# Nanobody variants against a Pseudomonas DUF3892 domain-containing protein

Target, a DUF3892 domain-containing protein from Pseudomonas: MAKQYYINGVRLDEDEEHIESVSVRKQDTKEHYLVPRGFVALLIKSGISFKTRYFYEKEWHTGAEIEVYEETFLRANPNHSARDNLRNLKKV

Starting nanobody, numbered sequentially along its chain: EVQLVESGGGLVQPGRSLTLSCAASGFPVSLNIMGWYRQAPGKQRELVAAILGSRLNYADSVKGRFTISRDNAKNSIYLQMNSLRPEDTALYYCAAARVSSMALYWGQGTQVTVSS

The two are predicted to dock like this:
Amino acid sequence: MAKQYYINGVRLDEDEEHIESVSVRKQDTKEHYLVPRGFVALLIKSGISFKTRYFYEKEWHTGAEIEVYEETFLRANPNHSARDNLRNLKKV
Amino acid sequence: EVQLVESGGGLVQPGRSLTLSCAASGFPVSLNIMGWYRQAPGKQRELVAAILGSRLNYADSVKGRFTISRDNAKNSIYLQMNSLRPEDTALYYCAAARVSSMALYWGQGTQVTVSS
């Protein structure tokens, strides 16, 4: 059974136009890793599932599934929007 | 200890080819994500190509000209760069991530200069 991966933060590029990297945690672990966007896109294309996670009112909440668009970019699934919904996560 | 050692950079004329190599130690390339990034002076580092299993991705600027490949017996990846242009001039980095932990590793880079 594949473990779930979570994205709870983003690092934007120098121009703040695109996500450069995301903070990733594997299910059942505590460590977070800053992983380049292009690597995450490849992991998703290989069948690894990523969902957003956010902390609100002392609880973790699980958000949307992440999908790849335009080969190397990431977005949260429920809107299927060209906009990068991940930009609302905390900045790291 | 994980080490990634790039080689094969150099000065070449536009339109020529180069092959970059990245030899990994302490890190099995066959089971993990490997890639090439590049950084030109005054620019931010950008993805060139990445490989995991049979899956590949490429930056749009290099599609059709560059090919990433992996040799499991040599624990290495390669970047075949054809039809080189001056805008490909950059320091090229090997990058690797463990799928199990997402731990990320970088090499020291190898310089590619495309100039008349």

All structures and effects on binding here are computed predictions, not measurements.

Candidate 1. The binder takes valine in place of Met34 (CDR1) and phenylalanine in place of Val99 (CDR3). Met34 grazes target Phe39, while Val99 rests on target Leu43 and makes a backbone hydrogen bond to target Tyr5. In prediction, this mutant looks like a large step backward, so the starting design remains the baseline. No reliable complex emerges. The ring may be too bulky at position 99, though either substitution could be responsible.

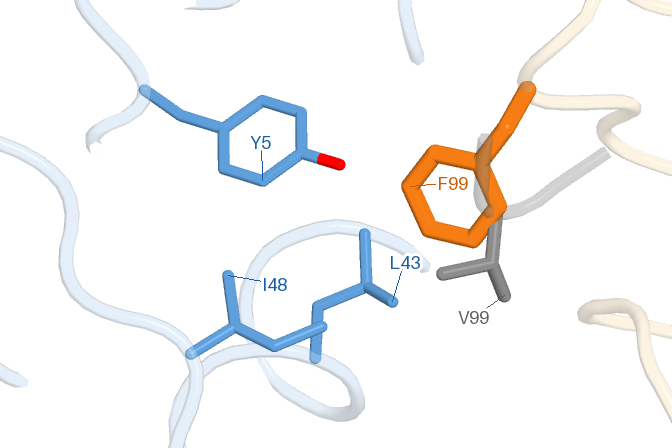
Phenylalanine (orange) in place of Val99 (gray), overlaid on the baseline pose, with target Tyr5, Leu43 and Ile48 (blue). Dashes in these pictures mark polar contacts in a single prediction; a bond that most other predictions lack is treated as absent in the text.

Candidate 2. Valine in place of Met34 now comes with methionine in place of Ala95, a CDR3 residue lying against target Phe39. In our computational screen, the pair is predicted to weaken binding, and it is dropped. The binder's placement is uncertain. A long methionine may not fit beside the target's ring, but the valine could also contribute.

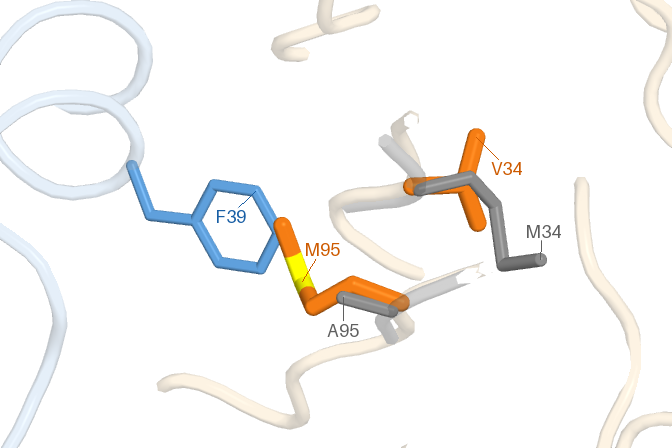
Methionine in place of Ala95 and valine in place of Met34, overlaid on the baseline pose, with target Phe39.

Candidate 3. CDR2 receives aspartate in place of Arg55, which leans on target Lys45 and Ser46 and hydrogen-bonds to that lysine's backbone. Once aspartate is introduced, the nanobody is expected to bind more weakly, and the baseline stands. Its new contacts cannot be assigned. An acid near a lysine might seem attractive, but aspartate is short and cannot donate a hydrogen bond to a backbone carbonyl, which probably matters more.

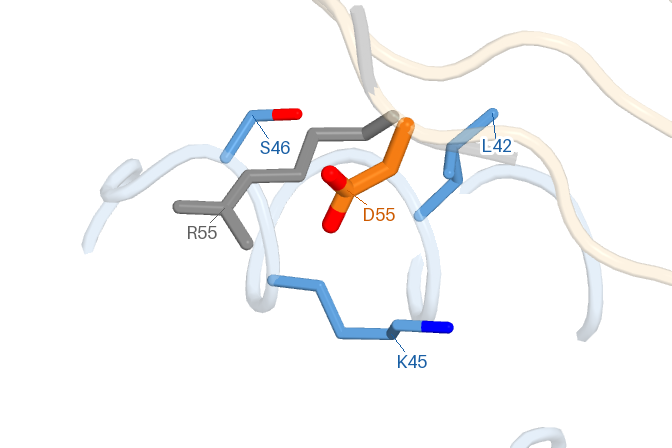
Aspartate in place of Arg55, overlaid on the baseline pose, with target Leu42, Lys45 and Ser46.

Candidate 4. CDR3 takes tryptophan in place of Ala97 and tyrosine in place of Ser100. The alanine touches target Phe39, and the serine's backbone hydrogen-bonds to target Lys26. The modelled mutant looks like a step backward and is set aside. It has no dependable docked position. Two added aromatic side chains may crowd this loop against the target, although their effects are not separated.

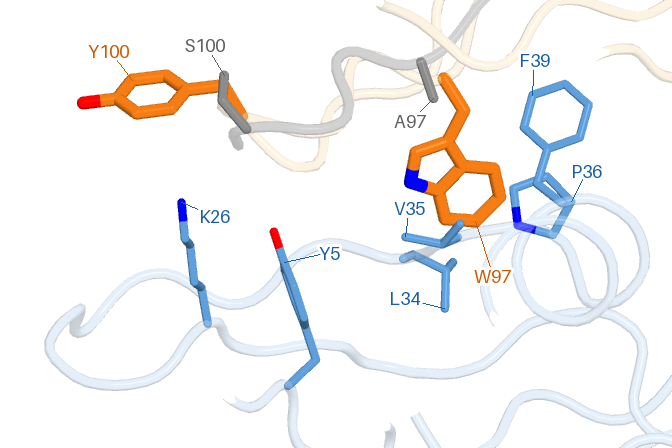
Tryptophan in place of Ala97 and tyrosine in place of Ser100, overlaid on the baseline pose, with target residues including Lys26, Val35 and Phe39.

Candidate 5. This one has lysine in place of Gly35, which brushes target Phe39 from CDR1, and tyrosine in place of Val99, which contacts target Tyr5 and Leu43. The screen predicts much weaker binding, leaving the baseline unchanged. No convincing arrangement is found. Lysine may force a charge into a hydrophobic patch, and an aromatic ring may again be too large at position 99.

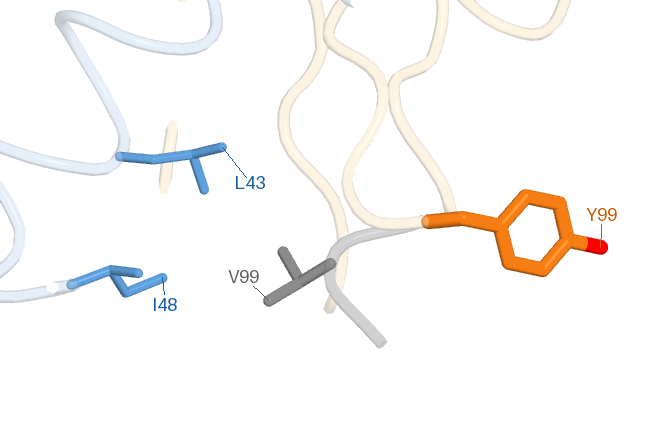
Tyrosine in place of Val99, overlaid on the baseline pose, with target Leu43 and Ile48.

Candidate 6. The substitutions are leucine in place of Ile33 (CDR1) and lysine in place of Ala97. Both original residues touch target Phe39, and the isoleucine also meets target Leu42. With both introduced, the nanobody becomes a far weaker binder in prediction, and neither is kept. The contacts are unresolved. Burying a charge beside the target's ring is a plausible cause, though leucine's different branching could also matter.

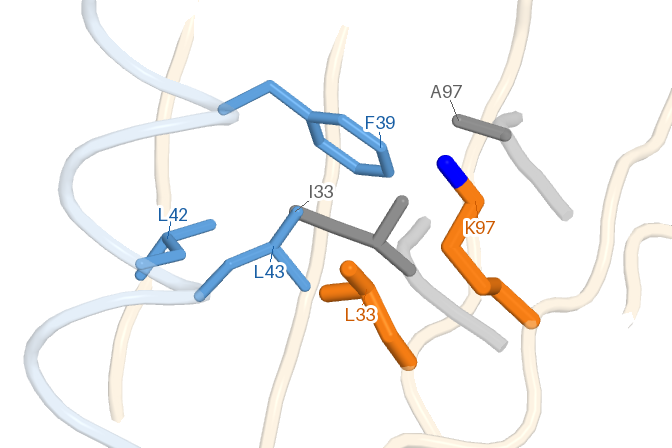
Leucine in place of Ile33 and lysine in place of Ala97, with target Phe39, Leu42 and Leu43.

Candidate 7. CDR2 carries leucine in place of Ile51, which skims target Leu42, and glutamate in place of Arg55, the partner of target Lys45 and Ser46. Honestly, this mutant looks like a step backward in predicted binding, so the baseline holds. Its geometry is too uncertain to read. Glutamate reaches farther than aspartate but likewise cannot donate arginine's hydrogen bond, which may explain both results; the leucine's share is unknown.

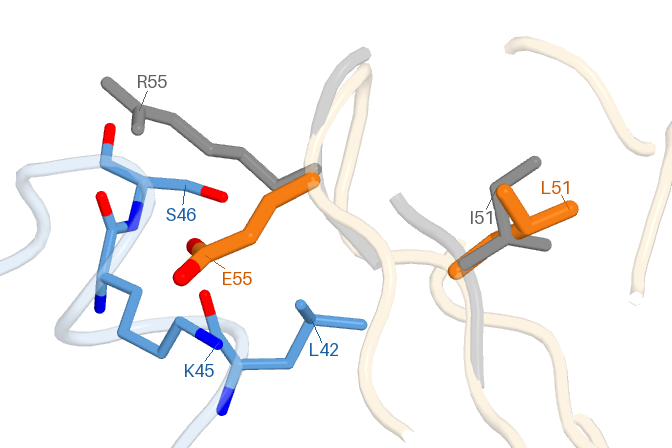
Glutamate in place of Arg55 and leucine in place of Ile51, overlaid on the baseline pose, with target Leu42, Lys45 and Ser46.

Candidate 8. The only substitution is valine in place of Ala95, which sits against target Phe39. In our screen, it is predicted to leave binding about unchanged and is not adopted. Valine keeps that contact. Binder Ile33 shifts from target Leu42 to Leu43, and binder Asn57 loses its packing with target Glu71. Position 95 seems to tolerate a little extra bulk without profiting from it.

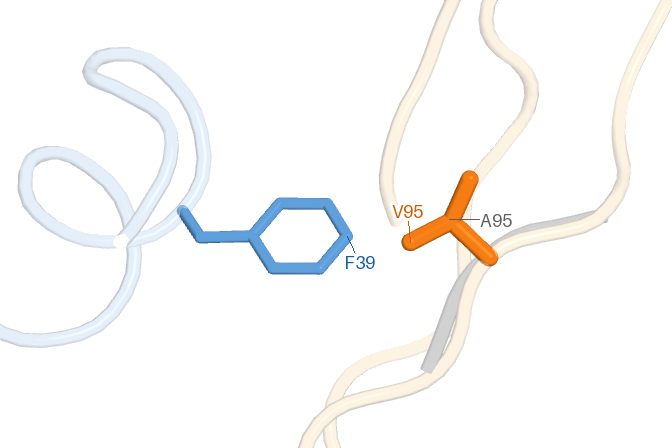
Valine in place of Ala95, with target Phe39.

Candidate 9. The binder takes valine in place of Ile33 and methionine in place of Leu56 (CDR2). The isoleucine contacts target Phe39 and Leu42, and the leucine's backbone hydrogen-bonds to target Lys45. Once these are introduced, the nanobody is predicted to bind more tightly and becomes the baseline. Binder Val33 meets target Phe39 and Leu43, and binder Met102 picks up target Phe50. Binder Met56 lacks the hydrogen bond and only grazes target Leu42 and Glu71. The smaller valine may seat the target helix better, but neither substitution is tested alone.

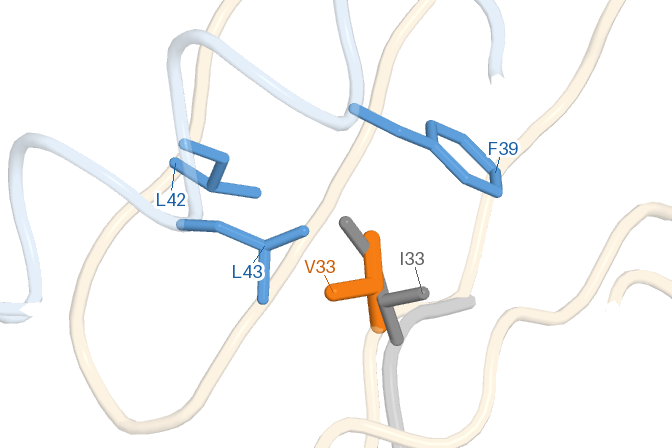
Valine in place of Ile33, with target Phe39, Leu42 and Leu43.

Candidate 10. CDR3 receives asparagine in place of Ser101, which lightly brushes target Tyr5 and Tyr33. The modelled mutant looks like an improvement and is carried forward as the baseline. Asparagine keeps those faint contacts and adds an equally faint one with target Lys26, too little to explain the gain.

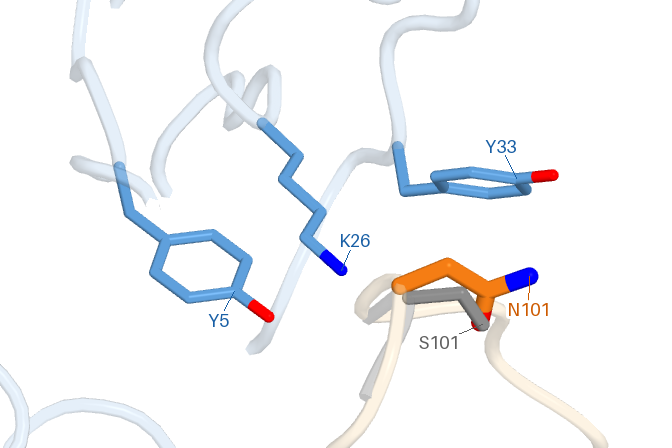
Asparagine in place of Ser101, with target Tyr5, Lys26 and Tyr33.

Candidate 11. CDR1 takes arginine in place of Val33, which lies against target Phe39 and Leu43. Our screen predicts that this greatly weakens binding, so valine stays. No trustworthy complex results. A long, charged side chain probably finds neither room nor a polar partner on this hydrophobic face of the helix.

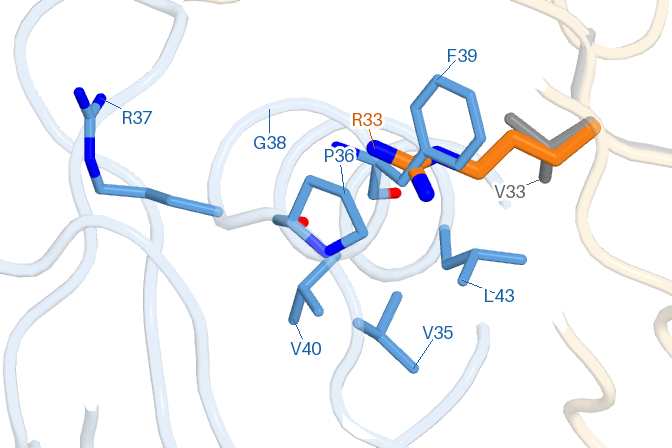
Arginine in place of Val33, overlaid on the baseline pose, with target residues including Pro36, Phe39 and Leu43.

Candidate 12. Isoleucine in place of Val33 is paired with arginine in place of Ala103 (CDR3). The valine touches target Phe39 and Leu43, and the alanine touches target Tyr33. With the pair introduced, the nanobody is expected to be a weaker binder, and the baseline is retained. Isoleucine adds target Leu42 to valine's contacts, and arginine still meets target Tyr33. Extra bulk at either site might be the cost, but the contacts do not show why.

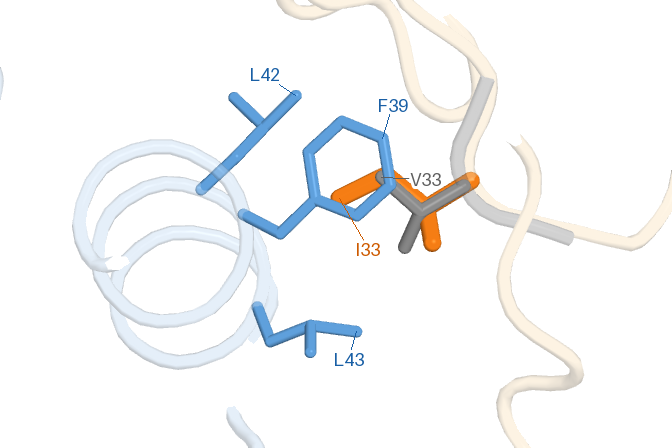
Isoleucine in place of Val33, with target Phe39, Leu42 and Leu43.

Candidate 13. CDR3 has methionine in place of Ala96, which hardly reaches target Phe39. Honestly, the prediction looks like a wash, and alanine stays. Methionine makes the same marginal contact, suggesting that this side chain points away from the interface.

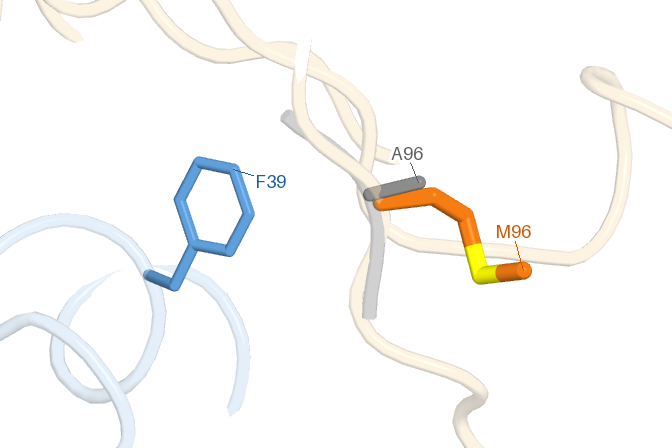
Methionine in place of Ala96, with target Phe39.

Candidate 14. CDR2 takes arginine in place of Leu52 and valine in place of Tyr58. The leucine nestles against target Leu42, Leu43 and Ser46, and the tyrosine's backbone hydrogen-bonds to target Glu71. In the screen, the pair is predicted to weaken binding sharply and is discarded. Arginine keeps target Leu42 and Ser46 but loses Leu43, valine makes no consistent contact, and binder Leu47 parts from target Thr72. Both a charge among the target's leucines and the missing hydrogen bond could contribute.

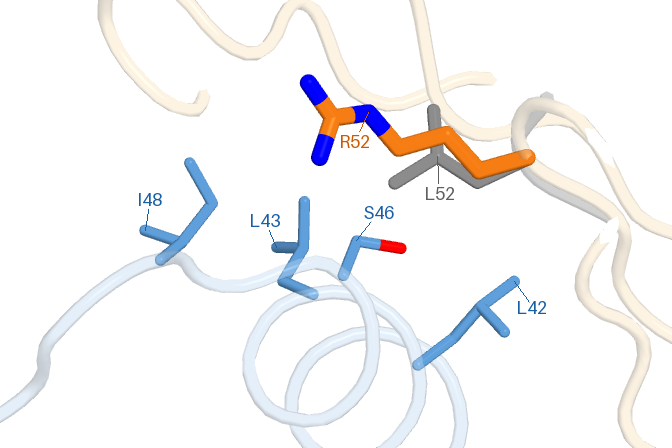
Arginine in place of Leu52, with target Leu42, Leu43, Ser46 and Ile48.

Candidate 15. The binder has leucine in place of Met56, which skims target Leu42 and Glu71, and valine in place of Ala103, which rests on target Tyr33. Once both are introduced, computed binding becomes far weaker, so the baseline stands. Leucine grazes only target Leu42, and valine still touches target Tyr33. Binder Gln44 loses its hydrogen bond to the backbone of target Glu14, and binder Asn57 loses target Thr72. These scattered losses suggest that the whole binder shifts, through either substitution or both.

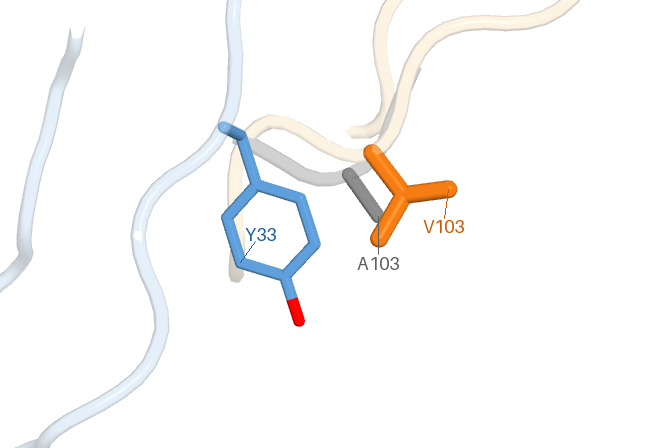
Valine in place of Ala103, with target Tyr33.

Candidate 16. CDR3 receives leucine in place of Ala97, which contacts target Phe39, and threonine in place of Asn101, which brushes target Tyr5, Lys26 and Tyr33. In prediction, the mutant looks like an improvement and becomes the baseline. Leucine spans target Val35 and Phe39, while threonine only grazes target Tyr33. Binder Val99 and Ser100 lose their backbone hydrogen bonds to target Tyr5 and Lys26, and binder Met102 leaves target Val24. Fuller hydrophobic packing, without tryptophan's bulk or lysine's charge, may outweigh these losses, though threonine could share the credit.

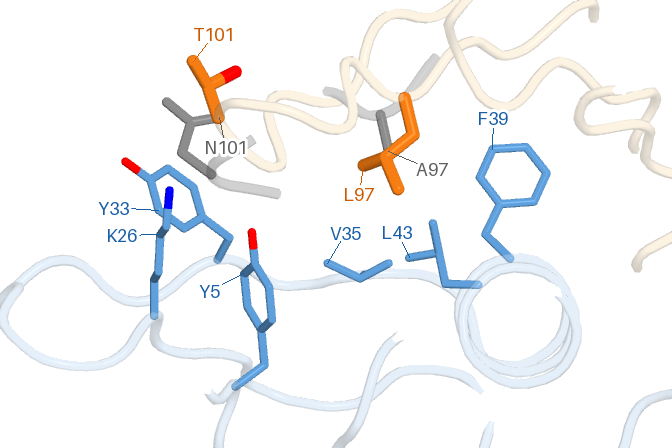
Leucine in place of Ala97 and threonine in place of Asn101, with target residues including Tyr33, Val35 and Phe39.

Candidate 17. CDR2 takes tyrosine in place of Ala50, which sits against target Phe39 and Leu42. In our screen, this is predicted to weaken binding severely, and alanine is retained. The binder cannot be placed reliably. The target helix probably lies too close to leave room for a ring.

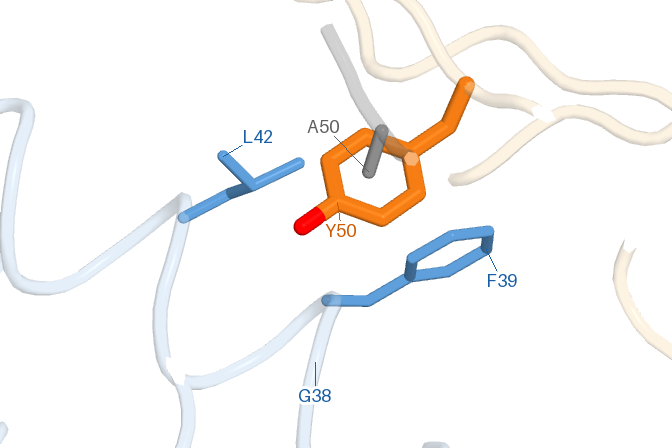
Tyrosine in place of Ala50, with target Gly38, Phe39 and Leu42.

The best design overall is candidate 16: EVQLVESGGGLVQPGRSLTLSCAASGFPVSLNVMGWYRQAPGKQRELVAAILGSRMNYADSVKGRFTISRDNAKNSIYLQMNSLRPEDTALYYCAALRVSTMALYWGQGTQVTVSS

It carries valine in place of Ile33, methionine in place of Leu56, leucine in place of Ala97 and threonine in place of Ser101. Its predicted binding ranks far above that of the start, and its interface is modelled with moderate confidence.

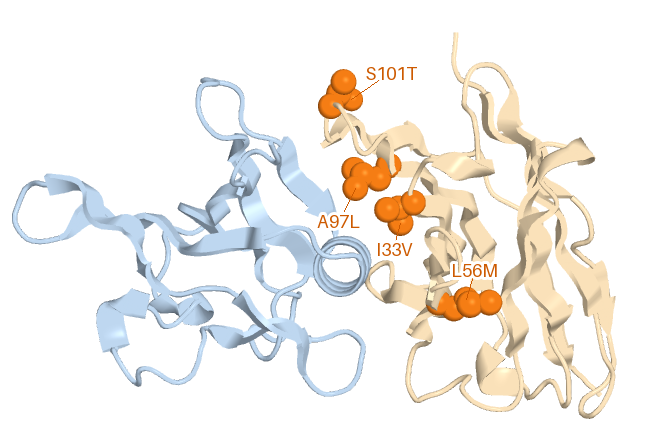
The whole final complex, with the target pale blue, the binder pale orange and the side chains that differ from the start as orange spheres.

The predictions favor a closely fitted hydrophobic surface around target Phe39, Leu42 and Leu43. Binder Val33, Tyr37, Ala50, Ala95, Leu97 and Leu104 surround the phenylalanine. Binder Leu52 covers both leucines, and binder Val99 and Met102 also meet target Leu43, with the methionine extending to target Tyr5, Tyr33 and Val35.

Size appears to matter at each binder position. Alanine is strongly favored over tyrosine at 50, and alanine or valine serves at 95. The best design has valine at 33 and 99, leucine at 52 and 97, methionine at 56 and alanine at 103, although these preferences rest mostly on paired substitutions. At 101, neutral polar asparagine and threonine both appear in improved designs despite making little contact.

Around this core, the predictions favor keeping binder Arg55 as a hydrogen-bond donor to the backbone of target Lys45. The best model also has hydrogen bonds from binder Gln44 and Asn57 to the backbones of target Glu14 and Gly38. Target Glu71 is held by the backbone of binder Tyr58 and a salt bridge with binder Lys63.

The designs the predictions disfavor carry positive charges facing the hydrophobic patch (binder positions 33, 35, 52 and 97), acids at 55, or aromatic rings at 50, 97 and 99. Of these, only arginine at 33, aspartate at 55 and tyrosine at 50 are tested alone, making them the clearest substitutions to avoid.